# Nanobody variants against the Abo2 bromodomain

The target is the bromodomain of Abo2, an ATPase with bromodomain protein from *Schizosaccharomyces pombe*.

Target sequence: KIKNKIQVKLSSILEMLRSRYKKFKKPIIDLNDIYIDESNERVVKGKSKDNFEYFLSGNTVTRKKDNACFKMMNFEEIERRLWSGRYCTPKEFLRDIKMIKQDAILSGDVNLKHKAKEMFAHAELNVDEL

Starting nanobody, numbered sequentially along the chain: QVQLVESGGGLVQAGGSLTLSCVASGRGFSLYNMGWFRQAPGKEREFVAAINWDDGITNYADSVKGRFTISRDDAKNTVYLQMNSLKPEETAVYYCAAVDILIPEYLDDPDNYWGQGTQVTVSS

Folding the sequences together gives this model.
Amino acid sequence: KIKNKIQVKLSSILEMLRSRYKKFKKPIIDLNDIYIDESNERVVKGKSKDNFEYFLSGNTVTRKKDNACFKMMNFEEIERRLWSGRYCTPKEFLRDIKMIKQDAILSGDVNLKHKAKEMFAHAELNVDEL
Amino acid sequence: QVQLVESGGGLVQAGGSLTLSCVASGRGFSLYNMGWFRQAPGKEREFVAAINWDDGITNYADSVKGRFTISRDDAKNTVYLQMNSLKPEETAVYYCAAVDILIPEYLDDPDNYWGQGTQVTVSS
Repeated sequence: KIKNKIQVKLSSILEMLRSRYKKFKKPIIDLNDIYIDESNERVVKGKSKDNFEYFLSGNTVTRKKDNACFKMMNFEEIERRLWSGRYCTPKEFLRDIKMIKQDAILSGDVNLKHKAKEMFAHAELNVDEL
Repeated sequence: QVQLVESGGGLVQAGGSLTLSCVASGRGFSLYNMGWFRQAPGKEREFVAAINWDDGITNYADSVKGRFTISRDDAKNTVYLQMNSLKPEETAVYYCAAVDILIPEYLDDPDNYWGQGTQVTVSS
């Protein structure tokens, strides 16, 4: 469809990113375990090798040790937003991709940081070519 | 990729007001957290104010809360610092910064961008 030109172009970029950067298909913090503590907040154990405890508040996850806030953005969520028509401009797509980079930096994992910087650079170059 | 140019500095009397501007050139301005830092002669650079790129939440150093206001205009690629009730000890070179994330451990990352600074002098 002509009115969905941006969706088609962004979908091609997302497909390339997903194939190259599979680590970002899901959030870098695994939310498989959910616990309700006495303050009526959810405590979610991450399955990262740091084994930190996390609080869940809406779509934001906060690391208990240092109160670092993770956006939990990932390629699956970006795909849902793309096909629900949420991206009116390529910049809006890049903002969500940037959240993945931000979470990776905040995690403190050097390898994730480098991968995310690389991933965002590729996304930026491909969007600029639109 | 991003170049930052500060302006609006100058001489002002204690109790006065001044507005600093930082114009960014290059792509992706709206994707950076923007901050103001300052460095007085013989002192280390210190944090003044910041505004997040994604939600617009602002943060201020305790010494300037209630007197300074940071804002951004993504259409003009500009960040502002409104400084009211200025004190002589706020005499410094003020720097604009564009960073991926505002945490102390990340500020020295080579991917961050810094302006050249603008002098603010507050006379008593």

Every structure and every binding outcome on this page is computed; no laboratory measurement of affinity supports them.

## Leu31→Phe with Asp54→Glu

Leu31 sits in CDR1 of the binder, where it packs against the target's Leu94 and Arg95 while its backbone hydrogen-bonds to Lys98. Asp54, in CDR2, forms a salt bridge with the target's Lys71, and its backbone hydrogen-bonds to Arg95. This variant enlarges the first side chain and lengthens the second.

The predicted effect is neutral, so the baseline remains the starting design. Phe31 reaches further, adding contacts with the target's Lys91 and Phe120. Glu54 keeps the salt bridge to Lys71, but the backbone hydrogen bond to Arg95 is gone. Gains and losses may simply offset each other, and the pair cannot be separated here.

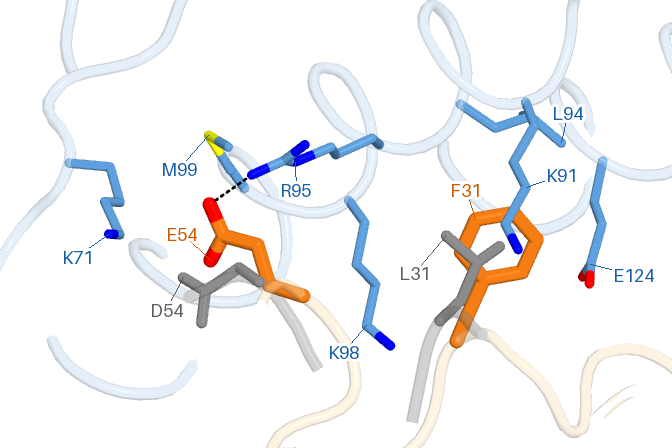
Leu31→Phe and Asp54→Glu, with the old side chains in gray, the new ones in orange and target residues Lys71, Lys91, Leu94, Arg95, Lys98, Met99 and Glu124 in blue. The close-ups each come from a single predicted structure, whose polar contacts are dashed; only those that persist from model to model count as bonds in the text.

## Gly28→Thr with Glu105→Asp

Neither binder position has a steady contact with the target. Gly28 is in CDR1, next to Arg27; Glu105 is in CDR3, next to Tyr106. One substitution gives a bare glycine a small polar side chain, and the other shortens an acid without changing its charge.

Predicted affinity increases, and this variant becomes the baseline. The contacts do not explain why: Thr28 and Asp105 still lack steady contacts, and the neighbouring Arg27 even loses its salt bridge with the target's Asp128. An indirect effect on loop shape is possible, but nothing shows which substitution matters.

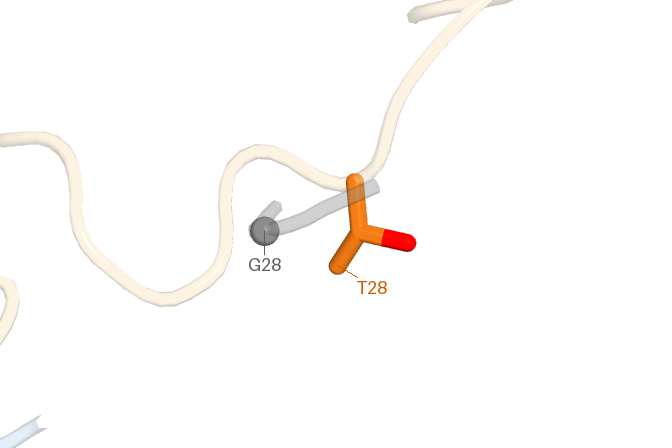
Gly28→Thr in CDR1, with no target residue close enough to be drawn.

## Leu31→Phe with Asp111→Glu

Leu31→Phe returns, now on the new baseline, where Leu31 also touches the target's Phe120. Its partner is in CDR3: Asp111 forms a salt bridge with the target's Lys117, and glutamate offers the same charge on a longer side chain.

Predicted binding is weaker, and the baseline is unchanged. Phe31 adds contact with Lys91, and Glu111 both packs against Lys117 and keeps the salt bridge. Elsewhere, the binder's Asp100 no longer packs against the target's Lys98. The local contacts look intact or richer, so they do not account for the drop, and neither substitution can be blamed alone.

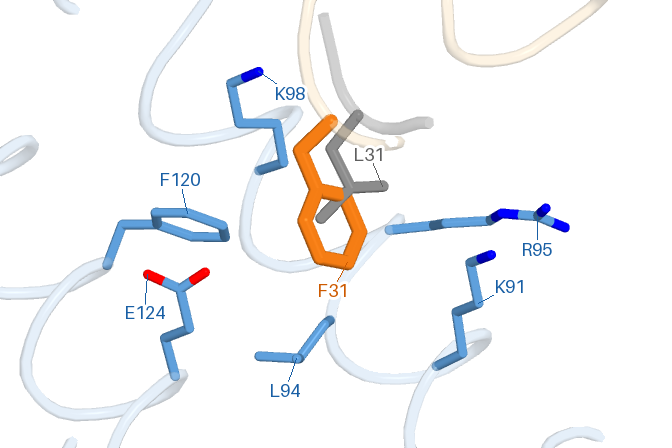
Leu31→Phe beside target residues Lys91, Leu94, Arg95, Lys98, Phe120 and Glu124.

## Arg27→Lys with Tyr106→Asp

Arg27, in CDR1, forms a salt bridge with the target's Glu124. Tyr106, in CDR3, packs against the target's Ile105. The first substitution preserves positive charge; the second swaps an aromatic ring for a small acid.

The predicted effect is negative, so the baseline holds. Lys27 pairs with the target's Asp128 instead of Glu124, and Asp106 gains a salt bridge with Lys113 but gives up the packing on Ile105. A likely reason is that the new charge pair does not make up for the lost nonpolar contact, though Arg27→Lys may contribute too.

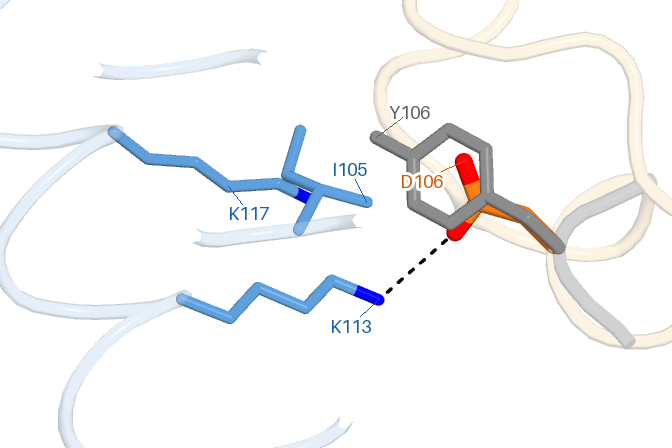
Tyr106→Asp beside target residues Ile105, Lys113 and Lys117.

## Arg27→Gln with Asp109→Ala

Here two charged side chains become neutral. Arg27 pairs with the target's Glu124, as before. Asp109, in CDR3, forms salt bridges with two target lysines, Lys113 and Lys117.

Predicted affinity falls sharply, and the variant is dropped. The model cannot place this binder with confidence, so there are no new contacts to interpret. Neither glutamine nor alanine can form the salt bridges of the residue it replaces, which probably hurts, but the share owed to each is unknown.

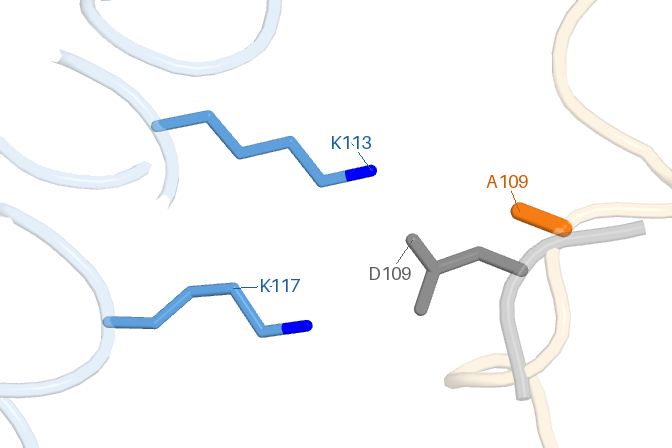
Asp109→Ala beside target residues Lys113 and Lys117.

## Tyr32→Glu with Trp53→Arg

Tyr32, in CDR1, makes only a marginal contact with the target's Lys98. Trp53, in CDR2, does much more: it packs against the target's Arg95, Lys98 and Met99 and hydrogen-bonds to Gln102. The variant puts an acid at the first position and a positive charge at the second.

Predicted binding is much weaker, leaving the baseline as it was. Again the pose is too uncertain to read contacts from. Arg53 would bring positive charge towards Arg95 and Lys98 while removing a broad aromatic surface, a plausible source of trouble. The effect of Glu32 remains unresolved.

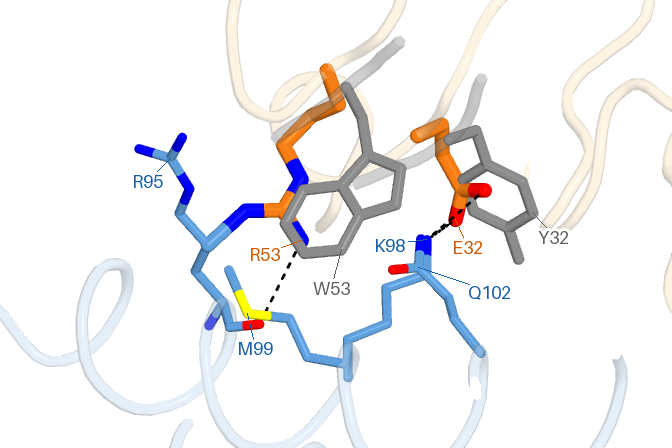
Trp53→Arg and Tyr32→Glu beside target residues Arg95, Lys98, Met99 and Gln102.

## Ser30→Asp with Val99→Thr

Ser30, in CDR1, hydrogen-bonds to the target's Lys91. Val99, at the start of CDR3, has no steady contact with the target. The variant introduces a negative charge at position 30 and a slightly polar side chain at position 99.

The predicted effect is positive, and this variant is the new baseline. Asp30 packs against Lys91 and forms salt bridges with both Lys91 and Arg95, while Leu31 gives up its contact with Phe120. Thr99 still touches nothing on the target. Opposite charges meeting at position 30 offer the clearest explanation, although a contribution from Val99→Thr cannot be excluded.

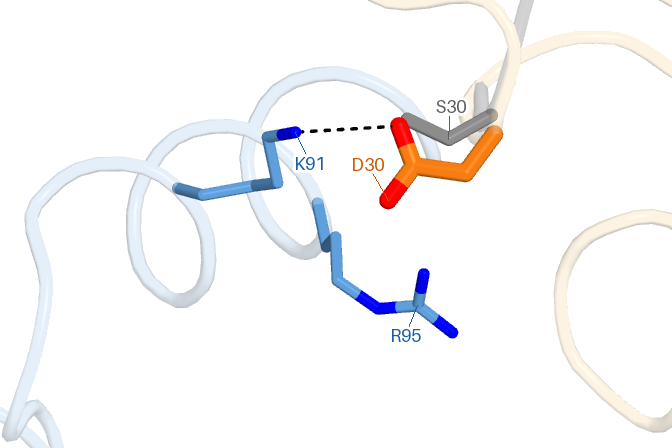
Ser30→Asp beside target residues Lys91 and Arg95.

## Tyr106→Asn

In the current baseline, Tyr106 packs against the target's Ile105 and Lys117. This single substitution keeps a polar side chain but removes the aromatic ring.

Predicted affinity decreases strongly, and the baseline stands. Asn106 makes only slight contact with Ile105 and Lys113. The binder's Ile101 also stops packing against Ile105, and Thr28 loses a hydrogen bond to the target's Glu124. Asparagine is probably too small and too polar to replace the tyrosine's packing.

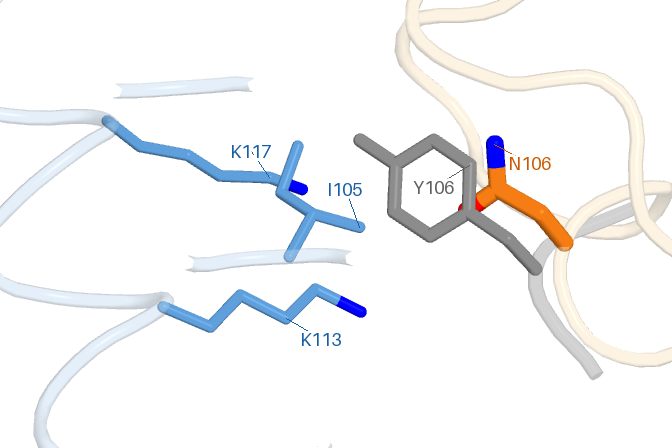
Tyr106→Asn beside target residues Ile105, Lys113 and Lys117.

## Tyr106→Leu

The same tyrosine, with the same contacts to Ile105 and Lys117, is now replaced by a side chain that is nonpolar but not aromatic.

The model again predicts much weaker binding, so the variant is not carried forward. Leu106 has no steady contact with the target; the only gain is packing between the binder's Asp111 and Lys117. Nonpolar character alone therefore seems insufficient here, perhaps because leucine lacks the size of the tyrosine ring.

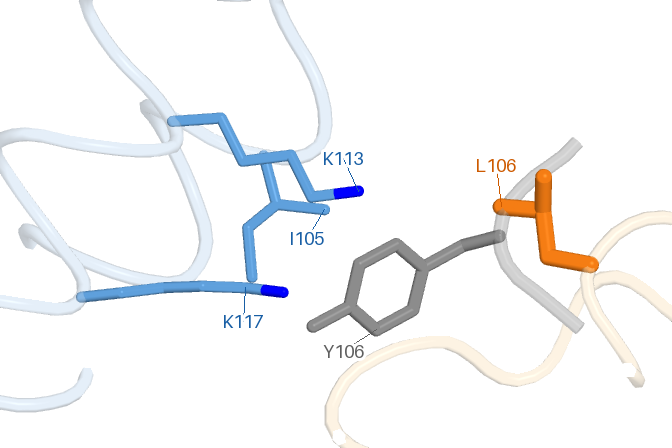
Tyr106→Leu beside target residues Ile105, Lys113 and Lys117.

## Asp111→Gln

Asp111 forms a salt bridge with the target's Lys117. Glutamine is longer and still polar, but carries no charge.

Predicted binding is weaker, and the baseline does not change. Gln111 packs against Lys117 without a salt bridge, and Asp30 loses its salt bridge with Arg95. The simplest inference is that contact with this lysine is worth more when the binder's side chain is negative.

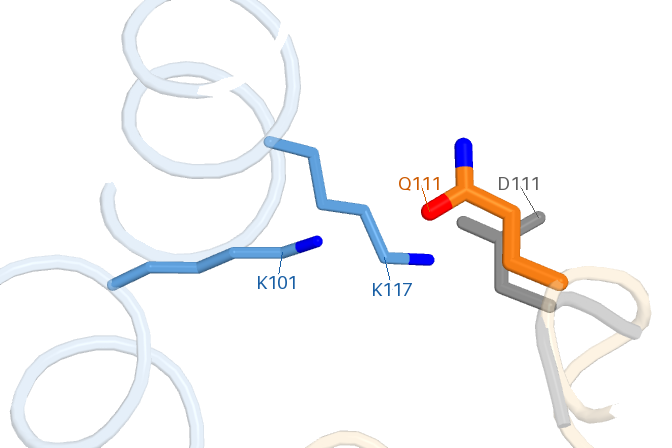
Asp111→Gln beside target residues Lys101 and Lys117.

## Leu102→Phe

Leu102 lies in CDR3 between Ile101 and Ile103, but has no steady contact with the target. The substitution exchanges one nonpolar side chain for a larger, aromatic one.

Predicted affinity increases, making this variant the baseline. Phe102 does not touch the target either. Around it, Arg27 regains a salt bridge with Glu124, Leu31 packs against Lys91, and Trp53 packs against Gln102 of the target instead of hydrogen-bonding to it. Against that, Thr28 loses its hydrogen bond to Glu124 and Asp30 its salt bridge with Arg95. This mixed picture does not explain the gain; a steadier CDR3 is only a possibility.

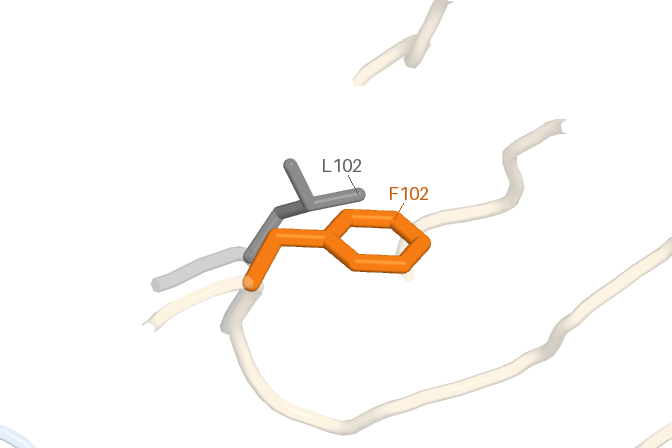
Leu102→Phe in CDR3, with no target residue close enough to be drawn.

## Leu31→Phe

This time the substitution is made alone. In the baseline, Leu31 packs against the target's Lys91, Leu94 and Arg95, and its backbone hydrogen-bonds to Lys98.

The predicted effect is negative, and Leu31 is retained. Phe31 keeps the backbone hydrogen bond and adds packing on Lys98 and Phe120, but leaves Lys91. Further away, Ile101 no longer packs against Ile105, nor Asp111 against Lys117. The larger ring may fit less well alongside the rest of the interface, despite its own added contacts.

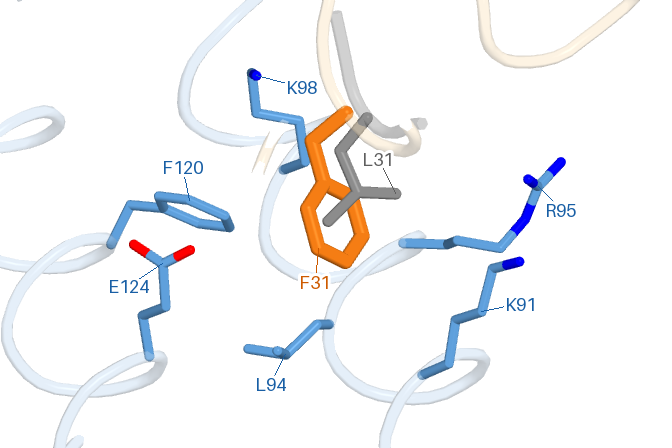
Leu31→Phe beside target residues Lys91, Leu94, Arg95, Lys98, Phe120 and Glu124.

## Asp109→Glu

Asp109 forms salt bridges with the target's Lys113 and Lys117. Glutamate keeps the negative charge but is longer.

Predicted affinity decreases, so aspartate stays in the baseline. Glu109 preserves both salt bridges, and the binder's Asp55 even gains one with Lys71, while Leu31 loses its packing on Lys91. Since charge is unchanged, the extra length is the likely problem.

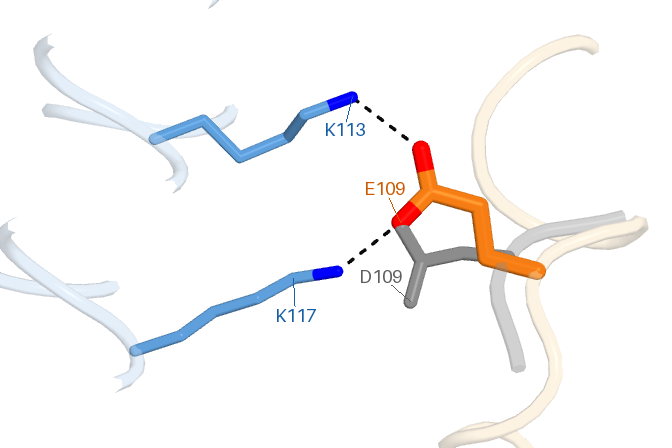
Asp109→Glu beside target residues Lys113 and Lys117.

## Tyr32→Val with Tyr106→Gly

Tyr32 touches the target's Lys98 only marginally. Tyr106 now packs against Ile105 and Lys113. The variant trims the first side chain and removes the second altogether.

Predicted binding is far weaker, and the baseline is kept. Val32 retains the same marginal contact, whereas Gly106 has none. Several other contacts disappear, including Ile103 packing on the target's Leu106. Loss of the side chain at position 106 is the more likely cause, but the pair is not separated.

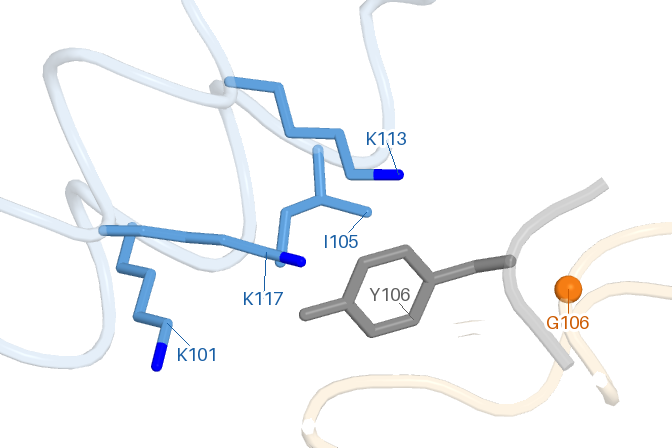
Tyr106→Gly beside target residues Lys101, Ile105, Lys113 and Lys117.

## Ile103→Asp with Asp109→Glu

Ile103, in CDR3, packs against the target's Leu106. Here it becomes an acid, alongside the Asp109→Glu substitution already seen alone.

The model predicts a large loss of affinity, so neither substitution is adopted. Asp103 has no steady contact with the target, while Glu109 again holds both lysines. Because Asp109→Glu alone is predicted to cost less, the additional loss probably comes from putting a charged side chain where a nonpolar one met Leu106.

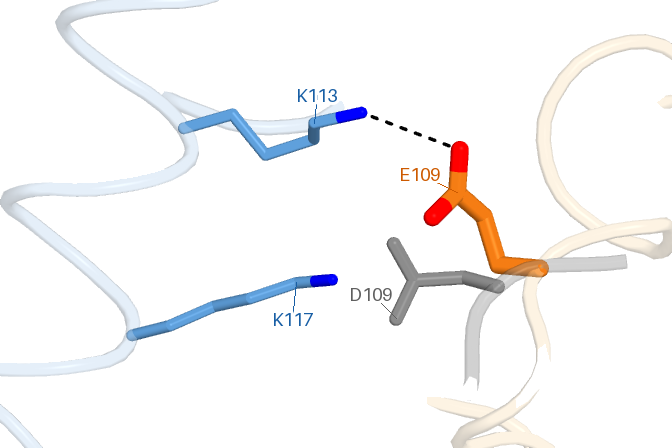
Asp109→Glu beside target residues Lys113 and Lys117.

## Final design

The best design is the Leu102→Phe variant, which also carries Gly28→Thr, Ser30→Asp, Val99→Thr and Glu105→Asp. Its predicted affinity is much higher than that of the starting nanobody.

Final nanobody sequence: QVQLVESGGGLVQAGGSLTLSCVASGRTFDLYNMGWFRQAPGKEREFVAAINWDDGITNYADSVKGRFTISRDDAKNTVYLQMNSLKPEETAVYYCAATDIFIPDYLDDPDNYWGQGTQVTVSS

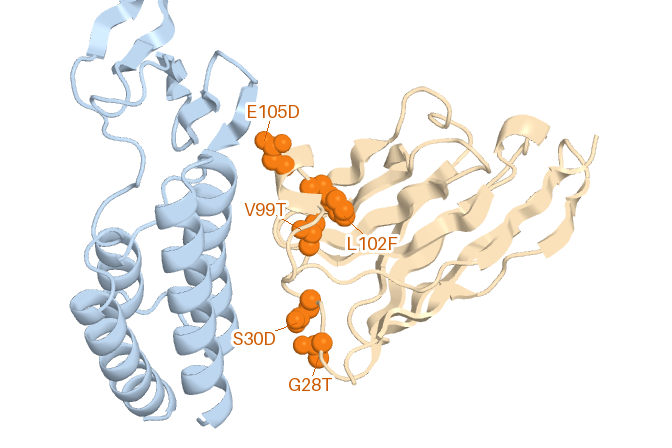
The whole final complex, with the target in pale blue, the binder in pale orange and the side chains that differ from the start as orange spheres.

## What this target wants from a binder

The predictions favor negative side chains facing the target's many lysines. Aspartate suits position 109, where glutamate is predicted to be worse even with its salt bridges intact. At 111, losing the charge is predicted to be unfavorable; glutamate was tried only with another substitution, so its own effect is open. Asp30 looks helpful opposite Lys91, though it arrived with Val99→Thr. Asp54 and Asp100 also pair with target lysines in the final model, but position 100 is untested and 54 was never changed alone.

Between these charges, the interface appears to need nonpolar contact. Tyr106 is the clearest case: asparagine and leucine are each predicted to be much worse alone, and aspartate and glycine also fare badly in pairs. Leu31 is preferred to phenylalanine when tested alone, and a nonpolar residue is probably needed at 103. Trp53 offers broad packing, and replacing it with a positive charge looks risky, though that test included a second change. Arg27 can pair with the target's acidic Glu124, but its individual value is unproven.

Positions without target contact deserve attention too: Leu102→Phe is predicted to be favorable alone, for reasons the contacts do not reveal. The main things to avoid, on these predictions, are neutralizing the acids that face lysines, replacing Tyr106 with something smaller, and assuming that a larger side chain with more contacts will raise predicted affinity.